Side-chain replacements in a nanobody against a Rhizopus protein

The target was an integrase zinc-binding domain-containing protein from Rhizopus, possibly just one domain of it.

Target sequence: MMMPADLMTPAPEDRQKLLMDTHLEGHRGAQAIVTALHSDGIHWTKLKEDALEIIRSCPDCQKFNIAKHGYNCCRTVTDCS

Starting nanobody, numbered sequentially along the chain: QVQLVESGGGLVQAGGSLRLSCAASRRIESYFLMAWFRQAPGKEREFVAKIRSSGGTTTYGDSVKGRFTISRDNAEYLVYLQMDSLKPEDTAVYYCAARLGRRDYTSERYFHYWGQGTQVTVSS

Co-folded model of the target and the binder:
Amino acid sequence: MMMPADLMTPAPEDRQKLLMDTHLEGHRGAQAIVTALHSDGIHWTKLKEDALEIIRSCPDCQKFNIAKHGYNCCRTVTDCS
Amino acid sequence: QVQLVESGGGLVQAGGSLRLSCAASRRIESYFLMAWFRQAPGKEREFVAKIRSSGGTTTYGDSVKGRFTISRDNAEYLVYLQMDSLKPEDTAVYYCAARLGRRDYTSERYFHYWGQGTQVTVSS
């Protein structure tokens, strides 16, 4: 994964919006969220941990996992660790 | 967490001018892409103009190039849309929007924050 040359750290009040909107573009797992935000030149300490928390608390992911047995709560195995 | 409020809409005769303002609830950060969209009755929402908060780079939709100018204030709380040489086809609700991140888009689905809109009506 290639990082942009200069990364920006958004104000804390924007981080949840960024995480949720990025996740809802296809209910992406935590690593895919990180990759998408890095493509936007965005990073912050604990970004992946925050992405995991958004996924863990997302009602649609909870409903998806209950209704579709055999699917991980994340869209990739590495994002659920 | 950013609230955007548009103002300055109204009724104007064709050939006239209006300036719209978009007030942000906090300072517009460098990673914001600020934009104006519009929606005429029965039509899809259309990109009008965007300005990158970092560097001030502007881009315009083809239908408004040369007539509209997007700008922002020095305090970084306001974005303006100066609309000159208005036509009846410019009649629409105008929306202020913000995208967070370096990538530039003109599709409404990539914008994170939206205002409620302000009506512009251009009479012939």

All structures and outcomes here are computed predictions, and none has been tested by experiment.

The first variant, p.Ser53Thr and p.Gly55Asp in CDR2 with p.Tyr110Lys in CDR3, gave a predicted gain in affinity over the start and became the best design so far. Tyr110 had only grazed the target's Glu25, whereas the positively charged lysine formed a salt bridge with it. Neither CDR2 position made steady contact, and the binder's Tyr31 lost its hydrogen bonds to the target. The new bridge was the likeliest benefit, though it was not tested alone.

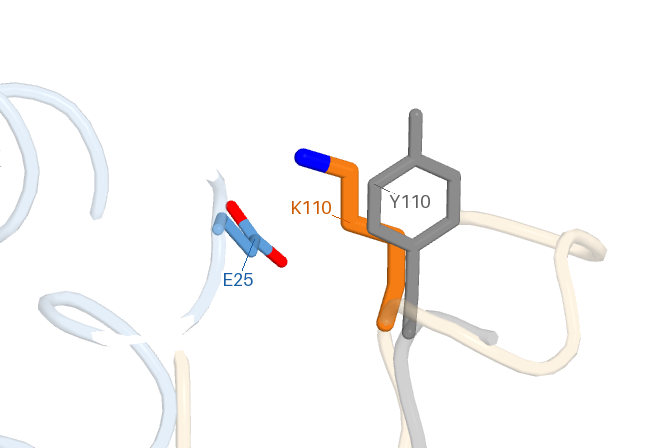
Close-up of p.Tyr110Lys and target Glu25, with the old side chain gray, the new one orange and the target blue. Here and below, any dashes link polar atoms that lie close in one sampled model; the description keeps to bonds found in a majority of the models.

The replacements p.Arg26Ser in CDR1 and p.Phe111Leu in CDR3 greatly reduced predicted affinity and were dropped. Arg26 had formed salt bridges with the target's Glu13 and Asp14, which a short, neutral serine cannot do, while Phe111 had made no steady contact. The variant could not be placed reliably on the target, so blaming the lost charge is an inference.

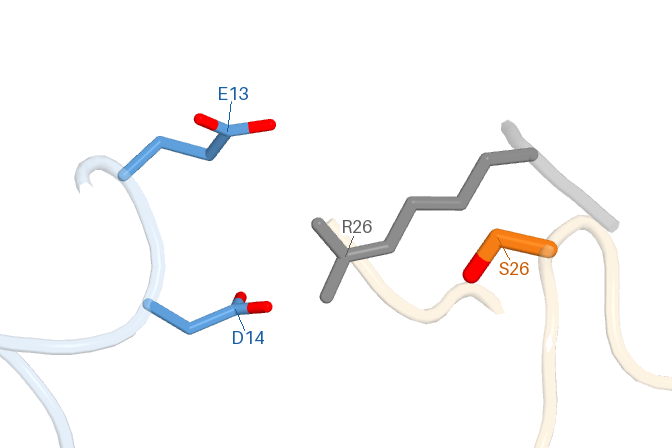
Close-up of p.Arg26Ser with target Glu13 and Asp14.

Once p.Arg26His, p.Leu100Met and p.Arg103Lys were introduced, the nanobody became a weaker binder in the model, and the variant was set aside. Histidine, shorter than arginine and mostly uncharged, lost the salt bridges and only brushed the target's Glu13. In CDR3, Met100 still lay against the target's Asp14 and Leu18, and Lys103 stayed on its Ser39 and Asp40. Suspicion again fell on position 26.

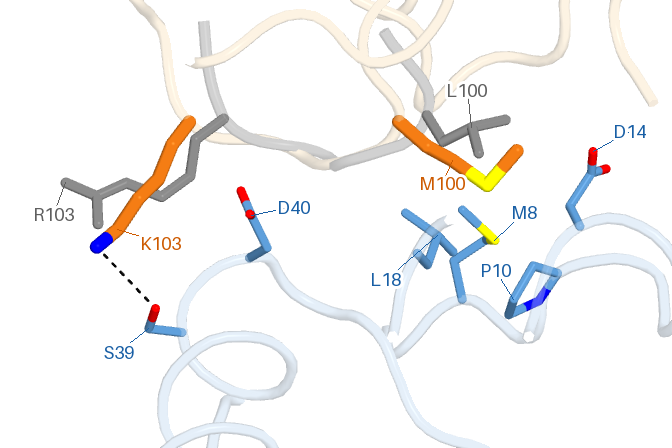
Close-up of p.Leu100Met and p.Arg103Lys with target Asp14, Leu18, Ser39 and Asp40.

The modelled verdict on p.Arg102Asn, p.Lys110Tyr and p.His112Asn, all in CDR3, was probably a loss in affinity, and they were not kept. Tyr110 gave up the bridge to the target's Glu25. Asn102 kept the backbone pairing with the target's Asp40 but no longer rested against that residue, and Asn112 retained only a backbone hydrogen bond to the target's Lys17. Removing positive charges that faced an acidic surface plausibly hurt.

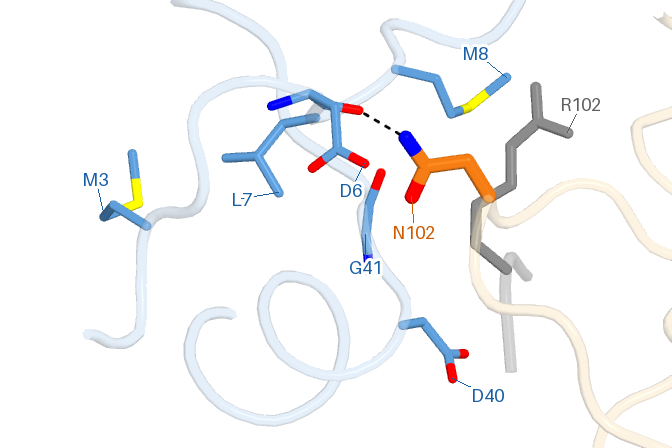
Close-up of p.Arg102Asn with target Asp6, Met8, Asp40 and Gly41.

In the variant with p.Arg99Lys, p.Leu100Met and p.Tyr113Leu in CDR3, predicted engagement with the target faded sharply, so the best design so far stood. Lys99 preserved the salt bridge to the target's Asp40, and Met100 preserved leucine's contacts. Tyr113, however, had hydrogen-bonded to the target's Asp14 and leaned on its Lys17, and leucine, lacking both ring and hydroxyl, did neither. The binder's Lys110 also lost its bridge.

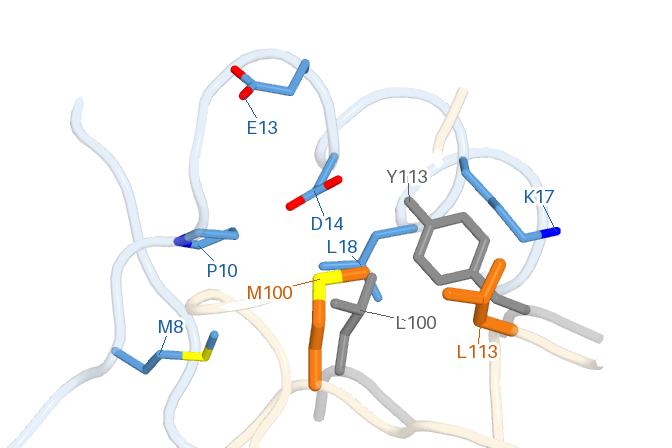
Close-up of p.Leu100Met and p.Tyr113Leu with target Asp14, Lys17 and Leu18.

With p.Phe32Lys in CDR1 and p.His112Asn in CDR3, the nanobody was predicted to bind more avidly, and this became the best design so far. His112 had rested against the target's Lys17, Leu18 and Asp21. Asparagine kept the Lys17 contacts and used its amide to hydrogen-bond to Asp21, a bond absent in the earlier Asn112 variant. Lys32 only skimmed the target's Met8, where phenylalanine had made no steady contact. Either replacement could have helped.

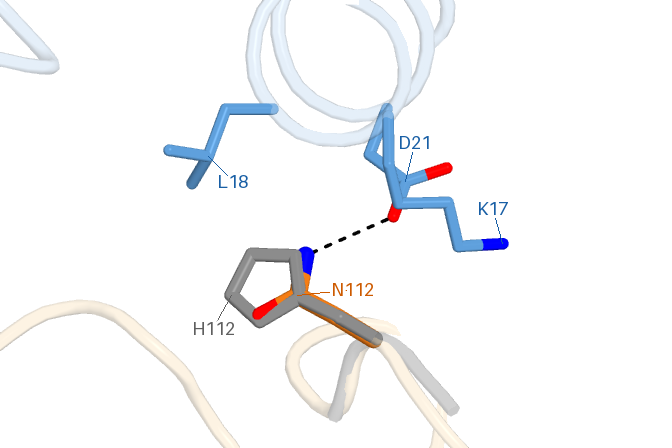
Close-up of p.His112Asn with target Lys17, Leu18 and Asp21.

The variant p.Leu100Phe with p.Arg102Lys, modelled against the target, showed a loss in affinity and was discarded. The larger Phe100 added a contact with the target's Met8. Lys102 stayed on the target's Asp40 and Gly41 but lost arginine's salt bridge to Asp6. Charge alone may not have sufficed without arginine's longer reach, although the phenylalanine could also have been responsible.

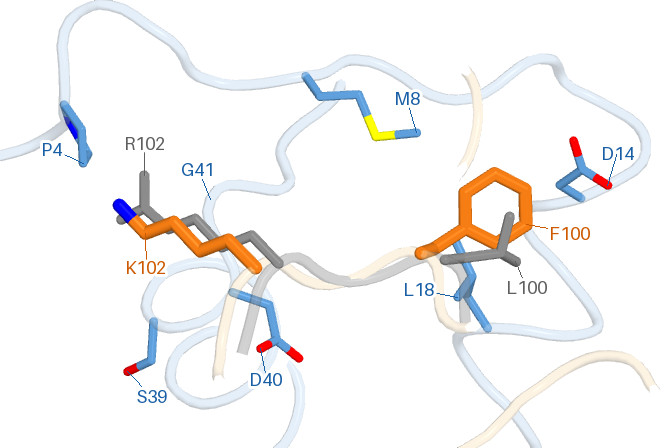
Close-up of p.Arg102Lys and p.Leu100Phe with target Met8, Asp14, Leu18, Asp40 and Gly41.

Together, p.Arg26Ser, p.Arg99Ser and p.Tyr113Arg severely reduced predicted affinity and were rejected. No dependable binding position emerged. The serines removed the charges that had paired with the target's Asp14 and Asp40, and Arg113 put a positive charge where tyrosine had lain against the target's positive Lys17. Any of these might have been costly.

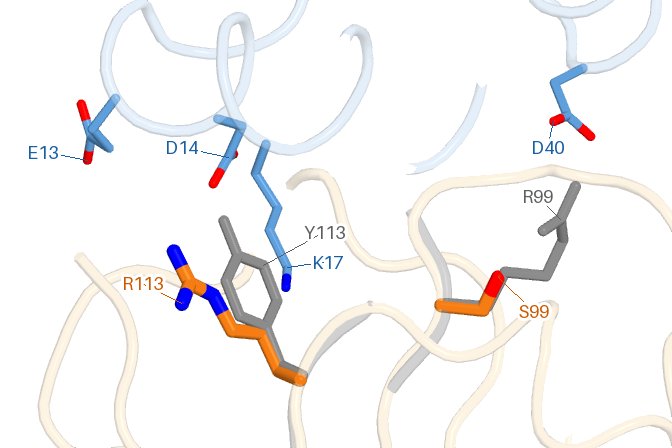
Close-up of p.Tyr113Arg and p.Arg99Ser, laid onto the earlier design's pose, with target Asp14, Lys17 and Asp40.

After p.Leu33Tyr in CDR1 and p.Glu108Asp in CDR3 were introduced, the nanobody became a tighter binder in the prediction, and the variant took over as the best design so far. Neither position contacted the target steadily before or after, so the contacts did not explain the gain. An effect on loop shape was possible but not shown.

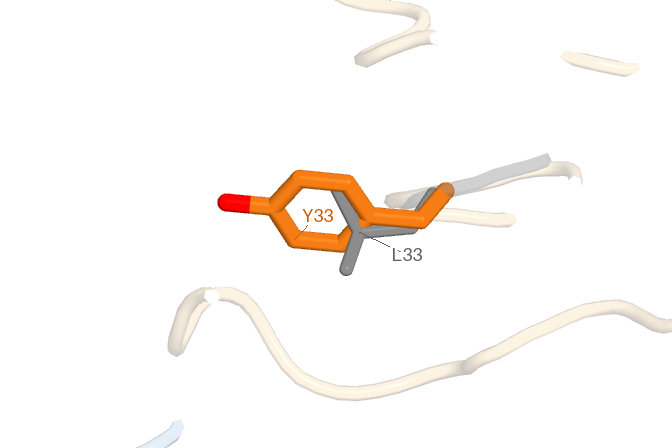
Close-up of p.Leu33Tyr, with no target residue near enough to be drawn.

For p.Gly101Asn, p.Arg103Leu and p.Asn112Ser in CDR3, the computed reading was probably a large loss in affinity, and they went no further. The complex was too uncertain to interpret. Arg103 had formed a salt bridge with the target's Asp40 and a hydrogen bond to its Ala36 backbone, neither possible for leucine's side chain. Asn101 added bulk near the target's Asp40 and Ile42, and Ser112 may have been too short to reach its Asp21.

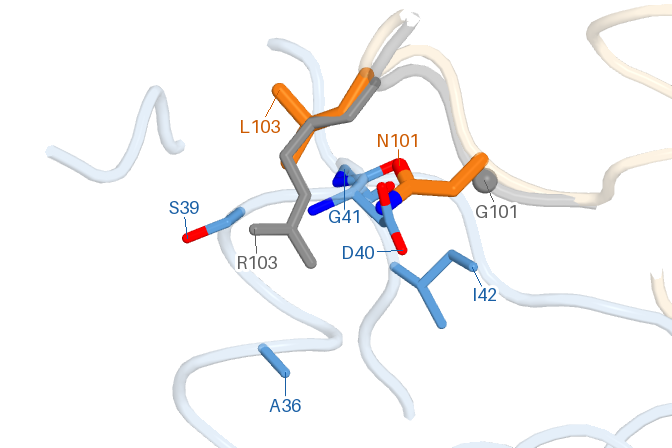
Close-up of p.Arg103Leu and p.Gly101Asn, laid onto the earlier design's pose, with target Ala36, Ser39, Asp40 and Ile42.

The p.Leu100Glu and p.Arg103Lys variant's predicted engagement fell steeply, and it was abandoned without a trustworthy model of the complex. Glutamate brought a negative charge to a site beside the target's acidic Asp14 and hydrophobic Leu18, probably a poor match for both. Lys103 kept the positive charge but offered fewer hydrogen-bond donors than arginine.

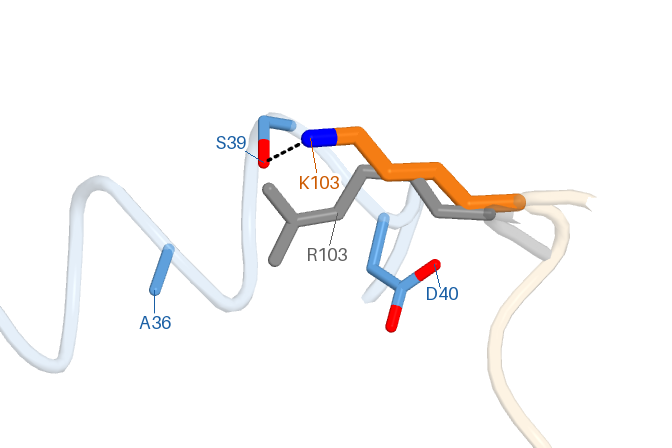
Close-up of p.Arg103Lys with target Ala36, Ser39 and Asp40.

With p.Arg102Thr and p.Arg103Tyr, the nanobody was expected to bind far less avidly, and neither was retained. Thr102 kept the backbone pairing, and Tyr103 spread across the target's Met2, Ser39, Asp40 and Gly41, but the arginines' bridges to its Asp6 and Asp40 were gone. The binder's Lys110 switched from the target's Glu25 to Asp40. New surface contact apparently could not make up for the lost charge pairs.

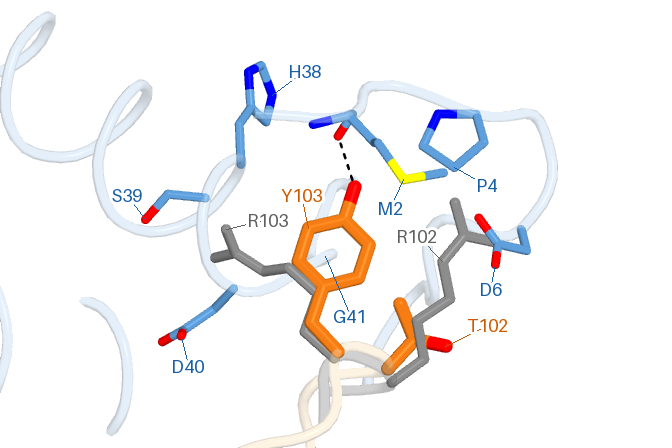
Close-up of p.Arg103Tyr and p.Arg102Thr, with the old binder laid onto the new pose, and target Met2, Asp6, Ser39, Asp40 and Gly41.

The variant p.Lys110Arg with p.Asn112Val showed a large computed loss in affinity and was dropped. Its placement on the target was unresolved. Arginine could in principle still pair with the target's Glu25, whereas valine's side chain cannot hydrogen-bond to its Asp21. That made valine the likelier cause, without clearing arginine.

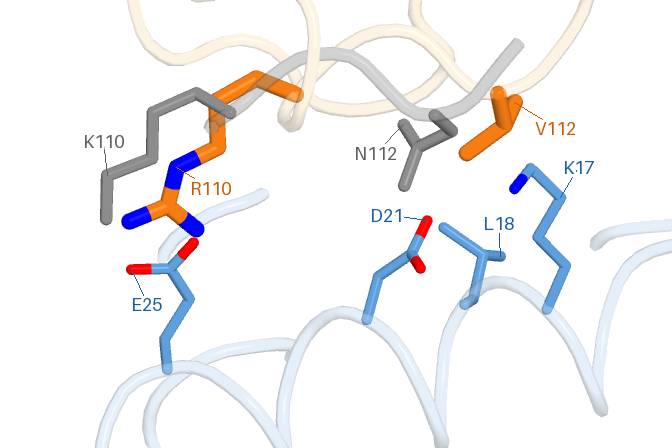
Close-up of p.Asn112Val and p.Lys110Arg with target Lys17, Leu18, Asp21 and Glu25.

The replacements p.Arg99Lys and p.Lys110Asn strongly reduced predicted affinity and were not adopted. Lys99 again held the bridge to the target's Asp40, but the short, neutral Asn110 scarcely reached its Glu25. The binder's Arg103 also lost its bond to the target's Ala36. The missing Glu25 bridge was the clearest change, though lysine at 99 may have contributed.

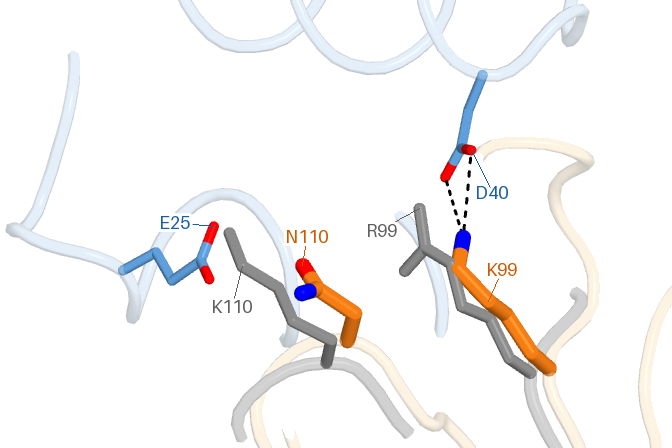
Close-up of p.Arg99Lys and p.Lys110Asn with target Glu25 and Asp40.

Once p.Arg99Pro and p.Tyr113Arg were in place, the nanobody became a much weaker predicted binder, and the variant was rejected. No convincing complex formed in the model. Proline cannot bridge to the target's Asp40 and may have distorted CDR3, while Arg113 again replaced the ring that had lain on the target's Lys17.

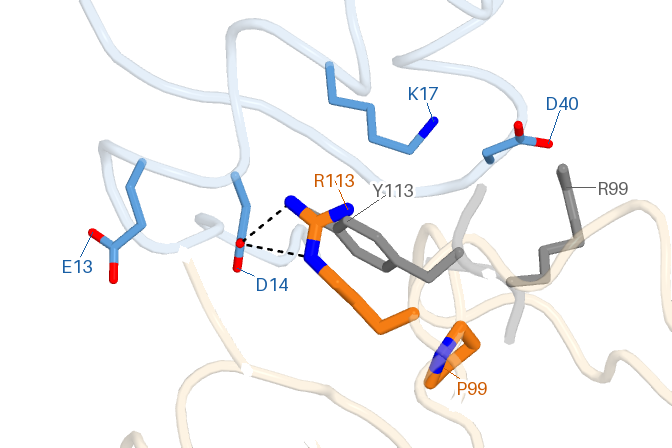
Close-up of p.Tyr113Arg and p.Arg99Pro with target Asp14, Lys17 and Asp40.

The model's reading of p.Arg103Leu with p.Lys110Asn was probably a large loss in affinity, leaving the best design so far unchanged. Leu103 still lay against the target's Ser39 and Asp40 and kept its backbone hydrogen bond, but lost the salt bridge and the bond to Ala36. Asn110 again lost the bridge to the target's Glu25. Occupying these sites without charge seemed insufficient.

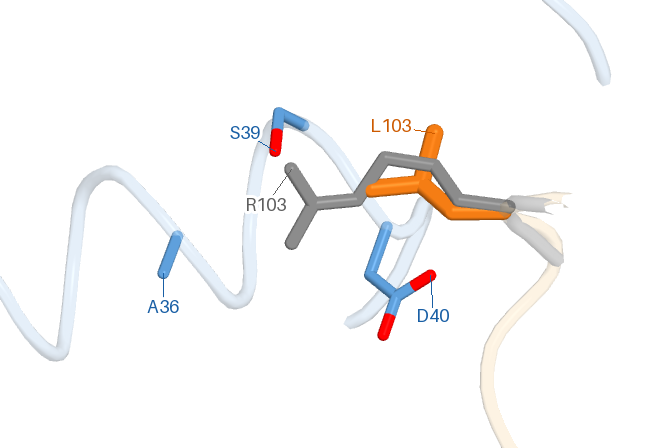
Close-up of p.Arg103Leu with target Ala36, Ser39 and Asp40.

For the p.Arg99Ala and p.Lys110Leu variant, predicted engagement faded markedly, and it was discarded. Its position on the target was uncertain, but nonpolar side chains could not have maintained the salt bridges to the target's Asp40 and Glu25.

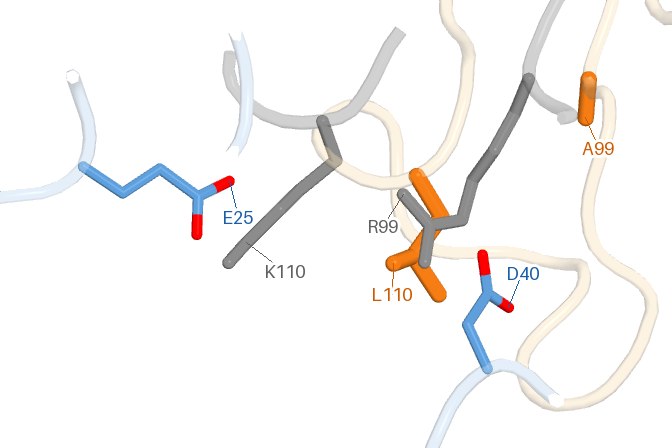
Close-up of p.Lys110Leu and p.Arg99Ala with target Glu25 and Asp40.

With p.Arg102Asn, p.Asp108Glu and p.Lys110Asp, the modelled nanobody bound much less avidly, and the variant was set aside. Asp110 put a negative charge near the target's Glu25, probably turning attraction into repulsion. Asn102 hydrogen-bonded to the target's Asp40 but lost the bridge to Asp6, and the binder's Arg103 lost its own bridge. Position 108 still made no steady contact.

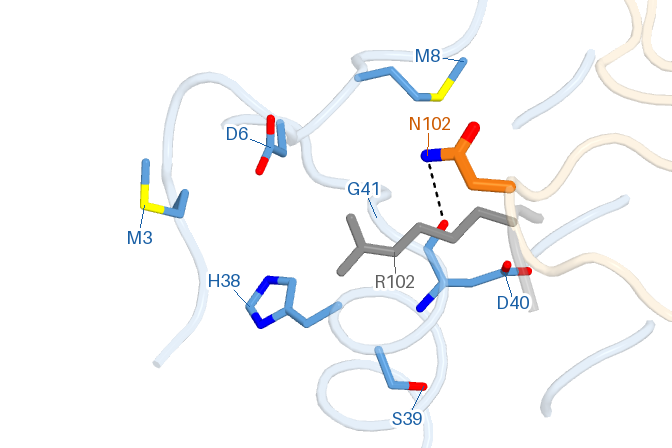
Close-up of p.Arg102Asn with target Asp6, Ser39, Asp40 and Gly41.

The variant p.Gly101His with p.Arg103Met brought a large predicted loss in affinity and was not kept. It could not be positioned with any certainty. Methionine is long like arginine but has no charge to offer the target's Asp40, and histidine may have crowded the space that glycine had left near the target's Ile42.

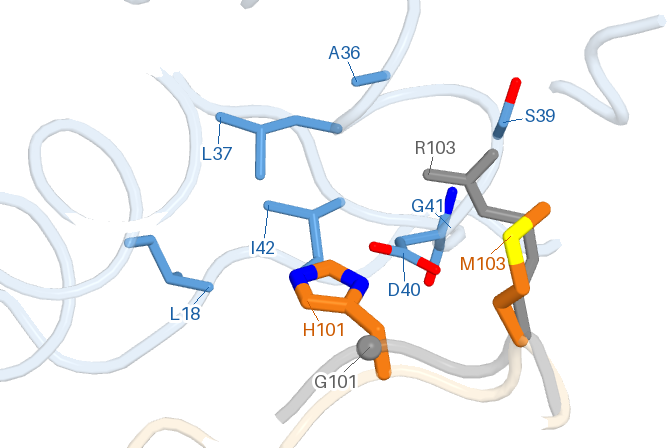
Close-up of p.Arg103Met and p.Gly101His, laid onto the earlier design's pose, with target Ala36, Ser39, Asp40 and Ile42.

The best design overall carried p.Phe32Lys, p.Leu33Tyr, p.Ser53Thr, p.Gly55Asp, p.Glu108Asp, p.Tyr110Lys and p.His112Asn. It was predicted to bind far better than the start, with a confidently modelled interface.

Final sequence: QVQLVESGGGLVQAGGSLRLSCAASRRIESYKYMAWFRQAPGKEREFVAKIRTSDGTTTYGDSVKGRFTISRDNAEYLVYLQMDSLKPEDTAVYYCAARLGRRDYTSDRKFNYWGQGTQVTVSS

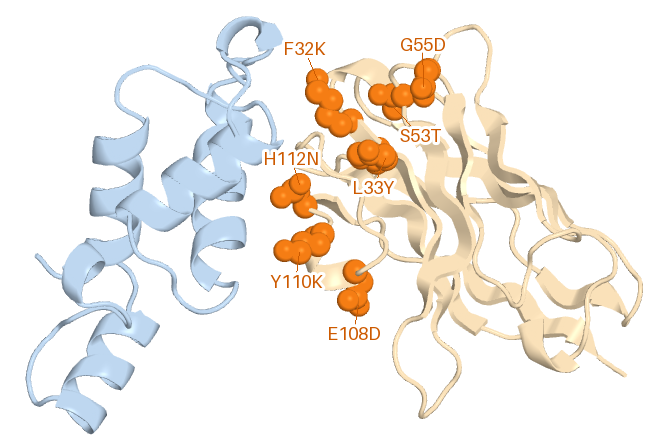
The whole final complex, with the target pale blue, the binder pale orange and the side chains that differ from the start as orange spheres.

The predictions favored a binder that met this target's acidic residues with long, positive side chains, mostly from CDR3. Binder Arg99 and Arg103 paired with target Asp40, Arg102 with Asp6, Lys110 with Glu25, and Arg26 in CDR1 with Asp14. Along the target helix bearing Asp14, Lys17, Leu18 and Asp21, they favored a hydrophobic binder Leu100, an aromatic, hydrogen-bonding Tyr113 and a small polar Asn112.

They disfavored neutralizing the binder's positive positions, placing acids at 100 or 110, enlarging Gly101 and replacing Tyr113. Even exchanges between arginine and lysine appeared only in variants predicted to be weaker. Because replacements always came in groups, these preferences are inferences from recurring patterns.